Interviewer: A lysine on one of the target's helices, with alanines and a glutamate nearby, is the landmark of this site. The target is an alphaproteobacterial protein of the phosphotransferase system HPr family, and the binder is a nanobody, numbered sequentially along its chain.

Target: MSRGDAGQCDAAQSDAAESGAARSDAARSDAARSDAAAVLRRDLRIVNRKGLHARASARFVETVERFEAVATVSKDGMRVDGRSIMGLLMLAASHGSVIEVETRGPEAPALLKALAELVGDMFGEGG

Starting nanobody: QVQLVETGGGLVQAGGSLRLSCATSGFIVRDYINGWYRQAPGKERELVASIDDDGIIDYADSVKGRFTISRDNAKNTISLEMNSLKPDDTAVYYCNIQDSRNPDVNNWGQGTQVTVSS

Structure prediction before any mutation:
Amino acid sequence: MSRGDAGQCDAAQSDAAESGAARSDAARSDAARSDAAAVLRRDLRIVNRKGLHARASARFVETVERFEAVATVSKDGMRVDGRSIMGLLMLAASHGSVIEVETRGPEAPALLKALAELVGDMFGEGG
Amino acid sequence: QVQLVETGGGLVQAGGSLRLSCATSGFIVRDYINGWYRQAPGKERELVASIDDDGIIDYADSVKGRFTISRDNAKNTISLEMNSLKPDDTAVYYCNIQDSRNPDVNNWGQGTQVTVSS
């Protein structure tokens, strides 16, 4: 359960929470069959100094591959496959950029959370 | 040993309300991603709502403003309050627990039927 020492998970709550934007996506092994199907979306701000460079993109892809879900990443109208290191690099998402991440599939919530944590933890780069 | 048991399903007229509850054992619900999914006949199971261990909530667009997910950490339960129900909400509803750190945690209840008549 530990994610280092940042202390940000405590504020989440012990009680019910409401609202939020969400799409549902229920699972087959191919997960991302219909673009009209509900997906989860979240904007993630790039906070590591080097941005979404080759090592960060590799970590992103490794994370996506752990879950029964798929991800699509967008920036400035460009939309790329979250399993493609070259696609992620083409976004040129530097420090301070916002990327939109969509997940779908049986583990779409867990994947979205894992990606949000990876990005928020500076891809493990320390700065 | 993990068990999730859904209750609260039933037959309701369009415009009505239901509250689903998921009793859990073997998990402390606060530590996981908790979700409600639904599956209508002939359709794939789809996410309806989720609440993660930091309290971040997501809803499917089709249910926003009508459904509310909640978690009661003291009772170790997850609930889905469903208002303004439509016939298209008819489905078996499943409680689910997932973990962003361990994809092998992906556990489901047996489901409870919700039927919304015109």
């Amino acid at each position: 359960m530990s994610r280092g020492d940042a202390g940000q998970c405590d504020a989440a709550q012990s009680d019910a929470a409401e609202s939020g934007a969400a799409r549902s996506d229920a699972a087959r092994s191919d997960a991302a069959r219909s673009d009209a199907a509900a997906v989860l979306r979240r904007d993630l701000r790039i906070v590591n100094r080097k941005g979404l460079h080759a090592r960060a993109s590799a970590r992103f892809v490794e994370t996506v591959e752990r879950f029964e879900a798929v991800a699509t990443v967008s920036k400035d109208g460009m939309r790329v496959d979250g399993r493609s290191i070259m696609g992620l690099l083409m976004l040129a998402a530097s420090h301070g950029s916002v990327i939109e991440v969509e997940t779908r599939g049986p583990e779409a919530p867990a994947l979205l959370k894992a990606l949000a944590e990876l990005v928020g933890d500076m891809f493990g780069e320390g700065g | 040993q993990v068990q999730l048991v859904e209750t609260g399903g039933g037959l309701v007229q369009a415009g009505g309300s239901l509250r689903l509850s998921c009793a859990t054992s073997g998990f402390i619900v606060r530590d996981y991603i908790n979700g409600w999914y639904r599956q209508a006949p002939g359709k794939e199971r789809e996410l309806v709502a989720s609440i993660d261990d930091d309290g971040i909530i997501d809803y499917a667009d089709s249910v926003k403003g009508r459904f509310t997910i909640s978690r009661d950490n003291a009772k170790n339960t997850i609930s889905l309050e469903m208002n303004s129900l439509k016939p298209d909400d008819t489905a078996v509803y499943y409680c689910n627990i997932q973990d962003s750190r361990n994809p092998d945690v992906n556990n489901w209840g047996q489901g409870t039927q919700v039927t919304v008549s015109s």

How do they meet?

Designer: All structures and binding outcomes here are computed predictions, not measurements. That lysine, the target's Lys113, forms salt bridges with the binder's CDR2 residues Asp52, Asp53 and Asp54. CDR1 and the framework meet the target's Pro109, while CDR3 reaches its Arg66, Phe67, Glu107 and Glu117.

Interviewer: What happens with Q98L and P103F, both in CDR3?

Designer: Predicted affinity decreases sharply, and the binder cannot be placed reliably. Its Gln98 originally hydrogen-bonds to the target backbone at Pro106 and Ala110, which a leucine side chain cannot do. Its Pro103 rests against the target's Arg66 and Phe67, where phenylalanine may be too bulky. Either replacement could be responsible.

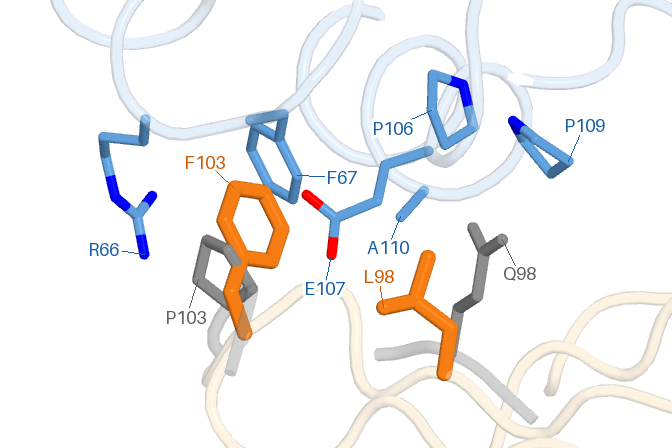
Q98L and P103F are overlaid on the earlier pose near target Arg66, Phe67, Pro106 and Ala110, with old side chains gray, new ones orange and target residues blue. These views use one predicted model apiece and draw its polar contacts as dashes; the text goes by what most predictions agree on, which may be fewer bonds.

Interviewer: And I51T with Y59T, in CDR2?

Designer: Predicted affinity is essentially unchanged. Neither position touches the target consistently, before or after. The pose shifts and the binder's Arg101 gains a salt bridge to the target's Glu117, without a net benefit. The starting design remains the running best.

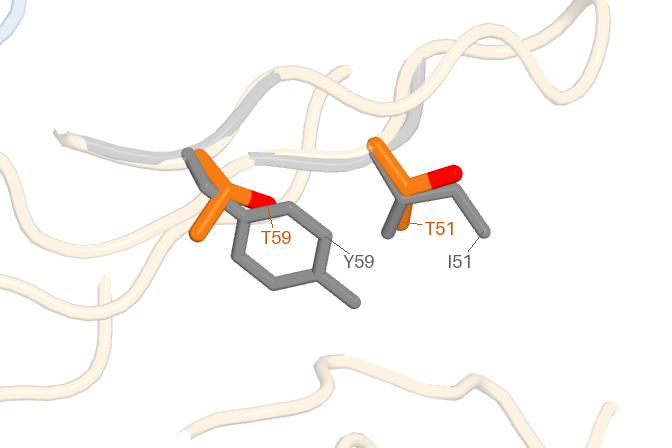
I51T and Y59T are shown with the old binder laid onto the new pose, with no target residue close enough to draw.

Interviewer: What about D99E and N106Y in CDR3?

Designer: This variant is predicted to bind more weakly. The binder's Asp99 only grazes the target's Phe67 and Ala110, and its Asn106 lies against the target's Glu107. Both replacements are larger and might crowd the loop, but there is no dependable new pose to check.

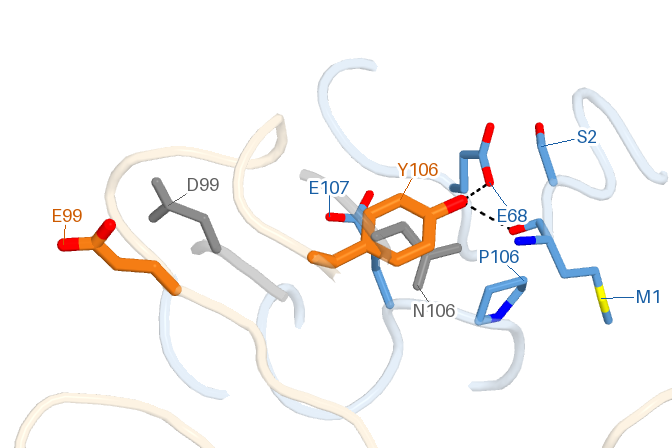
D99E and N106Y appear with target residues including Glu68, Pro106 and Glu107.

Interviewer: How do S50K and Y59I fare in CDR2?

Designer: The predicted effect is strongly negative, with no trustworthy pose. The binder's small Ser50 sits against the target's Pro109, probably leaving little room for a long, charged lysine. Its Tyr59 makes no lasting contact and tolerates threonine, so I suspect S50K, though it isn't tested alone.

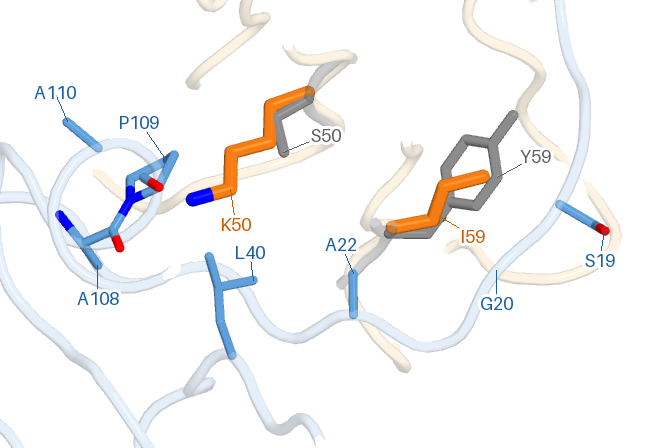
S50K and Y59I are overlaid on the earlier pose near target Leu40, Pro109 and Ala110.

Interviewer: Suppose we make I57T in CDR2 together with Q98A.

Designer: That is predicted to weaken binding, and the placement becomes uncertain. The binder's Ile57 has no regular target partner. Alanine at 98 gives up the amide that bonds to the target backbone and the length that covers the target's Glu107, Pro109 and Ala110, so it seems the likelier cause.

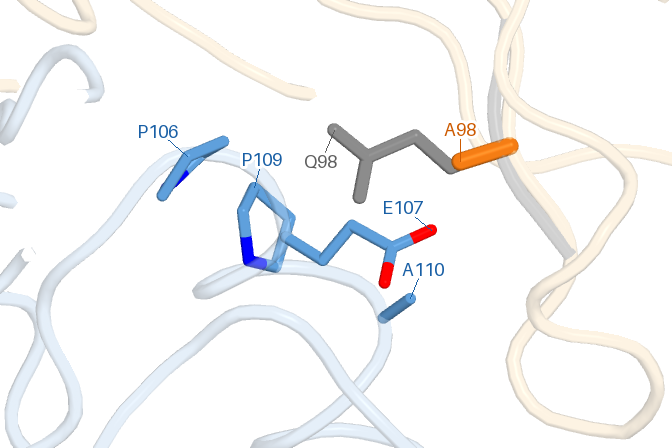
Q98A is overlaid on the earlier pose beside target Pro106, Glu107, Pro109 and Ala110.

Interviewer: What do N34G in CDR1 and R101K in CDR3 do?

Designer: Predicted affinity increases, making this the running best. The binder's Lys101 keeps the backbone hydrogen bond to the target's Arg66 and adds a salt bridge to its Glu117. Position 34 stays out of steady contact. As the pose shifts, the binder's Asp54 escapes the like charge of Glu117, while its Asn106 slips off the target's Glu107. Better charge matching may help, but the same bridge brings no gain in the I51T and Y59T variant, and glycine could contribute indirectly.

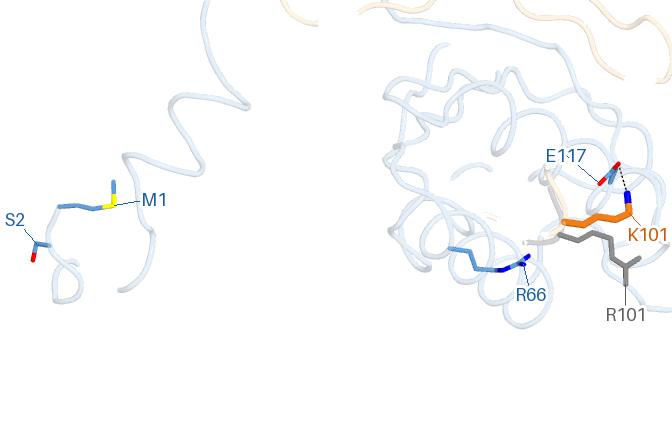
R101K is shown with target residues including Arg66 and Glu117.

Interviewer: On that background, how about I56W in CDR2 and Q98W?

Designer: The pair is predicted to weaken binding greatly, and no convincing pose emerges. The binder's Ile56 just brushes the target's Arg42, and tryptophan may overfill that spot. At 98, a rigid ring is unlikely to reproduce glutamine's hydrogen bonds, which would fit the leucine and alanine variants too.

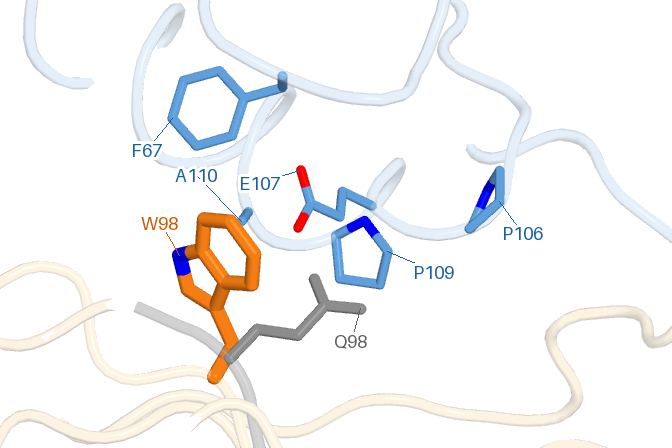
Q98W is overlaid on the earlier pose among target Phe67, Pro106, Glu107, Pro109 and Ala110.

Interviewer: And I28R in CDR1 with I56L?

Designer: The predicted effect is positive, and both replacements join the running best. In a shifted pose, the binder's Leu56 settles against the target's Arg42, which isoleucine hardly reaches. Branching farther from the backbone may suit the arginine's hydrocarbon stem. Position 28 has no steady contact either way, although I can't exclude a contribution from it.

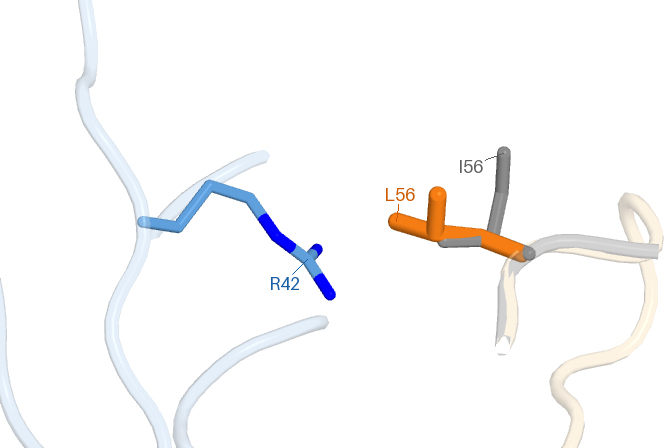
I56L is shown beside target Arg42, with the old binder laid onto the new pose.

Interviewer: What comes of D52Y in CDR2 and S100T in CDR3?

Designer: Predicted affinity decreases steeply. The binder's Tyr52 lies against the target's Pro109 and Lys113, but lacks aspartate's salt bridge to that lysine. Its Thr100 touches the target's Ala110, Lys113 and Ala114, but loses serine's hydrogen bond to Glu117. The pose moves, separating the binder's Ile33 from Lys113 and its Leu56 from the target's Arg42. The added packing apparently cannot make up for these losses.

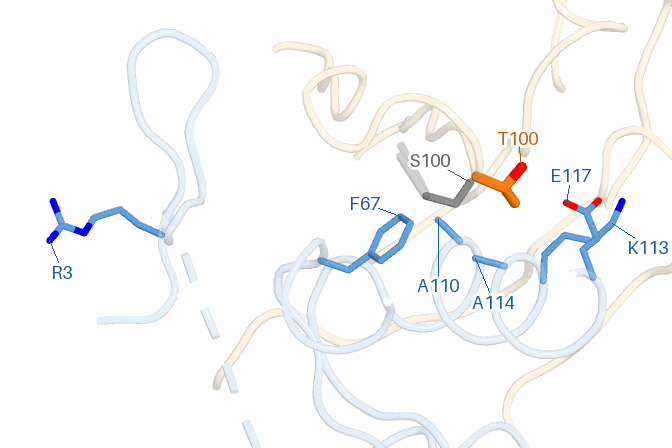
S100T is shown with target Phe67, Ala110, Lys113, Ala114 and Glu117.

Interviewer: What if we return to arginine with K101R and add V105I in CDR3?

Designer: The predicted effect is about neutral, so the running best stands. The binder's Arg101 retains the backbone bond to the target's Arg66 but not the bridge to its Glu117. Ile105, like valine, only skims the target's Glu107, and a shift brings the binder's Ser100 against the target's Ala110. That bridge therefore looks dispensable here.

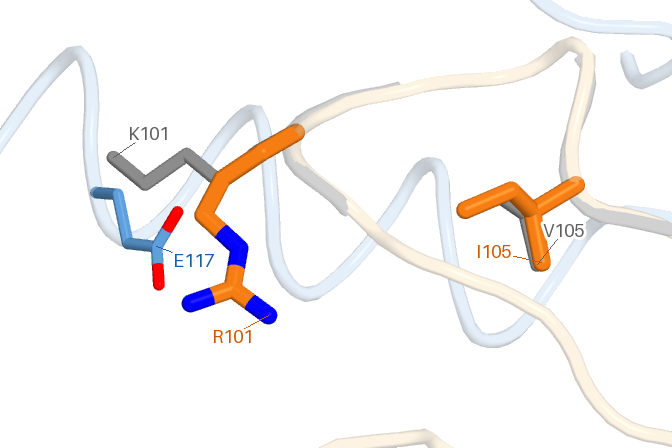
K101R and V105I are shown with target Glu117, the old binder laid onto the new pose.

Interviewer: How about I33T in CDR1 and D104Y in CDR3?

Designer: The binder is predicted to bind more weakly, in a different pose. Its Ile33 covers the target's Pro109, Ala110 and Lys113, whereas the smaller, polar threonine makes only glancing contact with Pro109 and Lys113. Position 104 has no steady partner before or after, so lost hydrophobic packing is the plausible explanation.

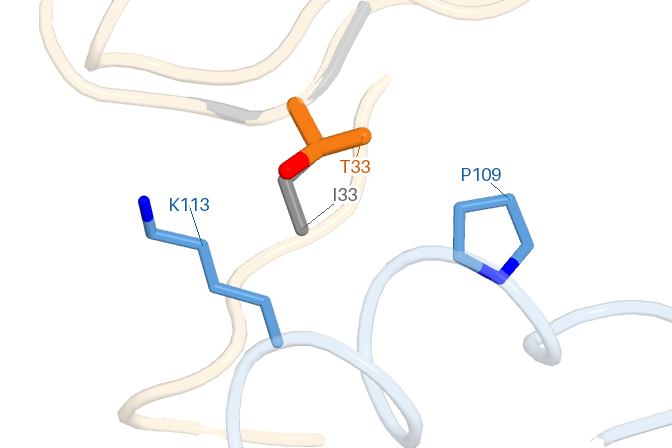
I33T is shown near target Pro109 and Lys113, with the old binder laid onto the new pose.

Interviewer: And K101D with V105P?

Designer: The predicted effect is heavily negative, and the binder finds no reliable position. Aspartate would put a negative charge where the binder's Lys101 pairs with the target's Glu117. Proline, replacing a valine that scarcely meets the target, could distort CDR3. The two effects can't be separated.

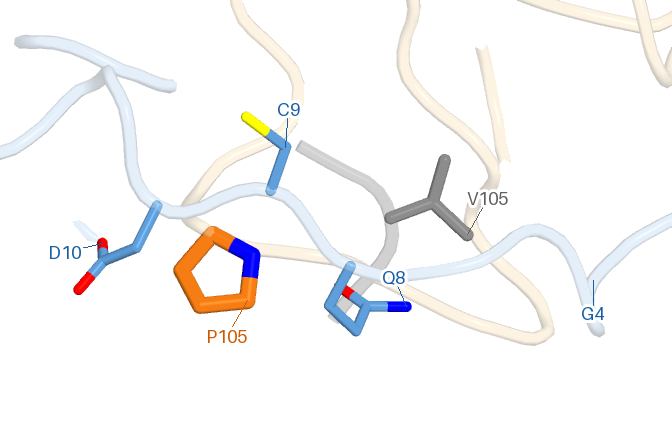
V105P is overlaid on the earlier pose near target Gly4, Gln8, Cys9 and Asp10.

Interviewer: What do S100R and N106Q give?

Designer: They are predicted to weaken binding substantially, despite new contacts. The binder's Arg100 replaces serine's hydrogen bond to the target's Glu117 with a salt bridge, but brings positive charge close to the target's Lys113. Gln106 still meets the target's Glu107 and bonds to its Glu68. In the shifted pose, the binder's Tyr37 gains packing with the target's Pro106, while its Lys101 loses Glu117 and its Leu56 loses Arg42. Repulsion and displacement probably outweigh the gains.

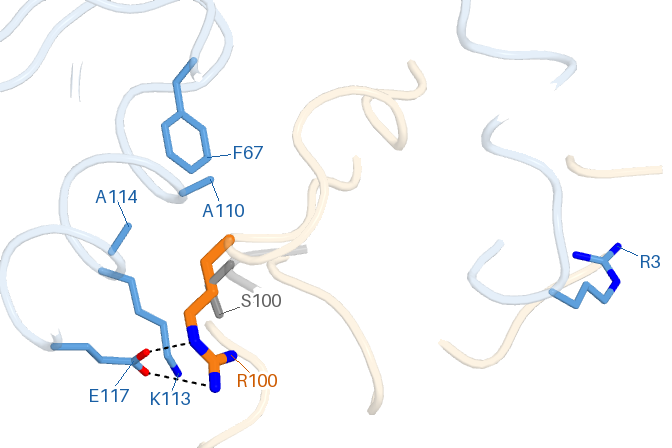
S100R is shown among target Ala110, Lys113, Ala114 and Glu117.

Interviewer: What about D53P in CDR2 with D99F?

Designer: This variant is predicted to bind more tightly and becomes the running best. The binder's Pro53 trades a salt bridge with the target's Lys113 for packing against it. Phe99, like aspartate, makes only marginal contact with the target's Phe67 and Ala110. The pose shifts, and the binder's Asn106 gains a hydrogen bond to the target's Glu107. Proline may steady the loop while neighbouring aspartates satisfy the lysine, but the contacts don't show which replacement matters.

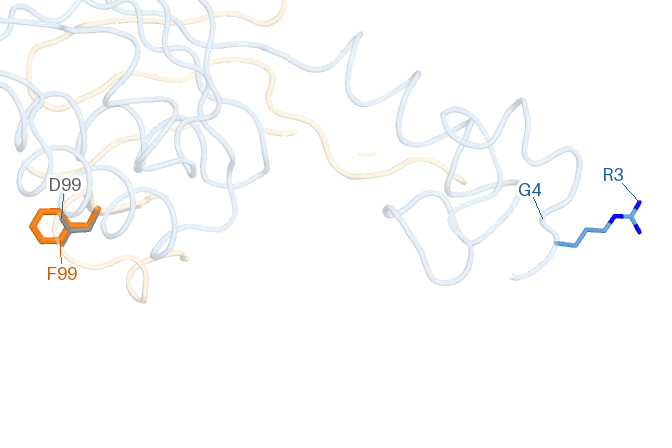
D99F is shown near target Arg3 and Gly4.

Interviewer: From there, what happens with S100H and P103L?

Designer: Predicted affinity decreases markedly, with no credible pose. Histidine may not fit where the binder's Ser100 nestles against the target's Lys113 and Ala114. Leucine gives up the rigid ring of the binder's Pro103, which lies on the target's Arg66 and Phe67.

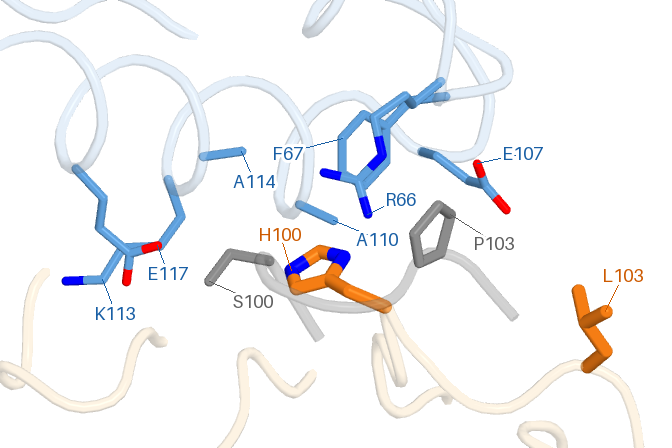
S100H and P103L are overlaid on the earlier pose near target Arg66, Phe67, Lys113, Ala114 and Glu117.

Interviewer: And I33L with F99V?

Designer: The predicted effect is negative, and the binder sits differently. Its Leu33 still meets the target's Ala110 and Lys113 but loses Pro109, and its Val99 lacks even phenylalanine's slight contact. Taken with the threonine variant, this suggests that isoleucine's shape matters as well as its hydrophobicity.

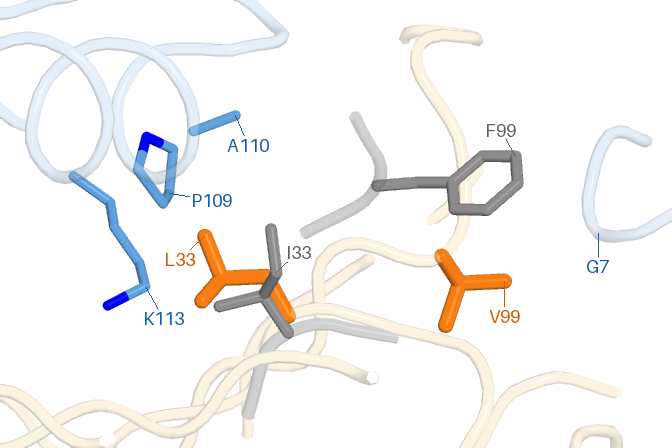
I33L and F99V are shown with target Pro109, Ala110 and Lys113, the old binder laid onto the new pose.

Interviewer: Which design is best overall?

Designer: The one carrying I28R, N34G, D53P, I56L, D99F and R101K. It is predicted to bind far more tightly than the start, with moderate confidence in the modelled interface.

Final nanobody: QVQLVETGGGLVQAGGSLRLSCATSGFRVRDYIGGWYRQAPGKERELVASIDPDGLIDYADSVKGRFTISRDNAKNTISLEMNSLKPDDTAVYYCNIQFSKNPDVNNWGQGTQVTVSS

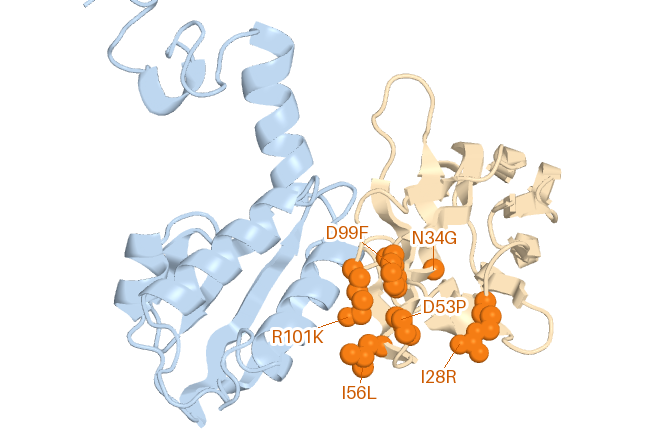
The final complex shows the target in pale blue and the binder in pale orange, with side chains that differ from the start as orange spheres.

Interviewer: So what does this target want from a binder?

Designer: Replacements come in pairs, so individual preferences are inferences. The predictions favor branched, hydrophobic Ile33 and small Ser50 against the target's Pro109, and acidic Asp52 and Asp54 beside its Lys113, with room for proline at binder position 53. They favor Leu56 on the target's Arg42, and Gln98's amide bonding to its backbone at Pro106 and Ala110. Elsewhere in CDR3, they favor small, polar Ser100 toward the target's Glu117, lysine or arginine at 101, and compact Pro103 on the target's Arg66 and Phe67.

They disfavor enlarging binder positions 50, 100 or 103, replacing Gln98 or Ile33, and trading Asp52's charge for bulk. Above all the charges should complement the site, so avoid a positive side chain beside the target's Lys113 or a negative one facing its Glu117.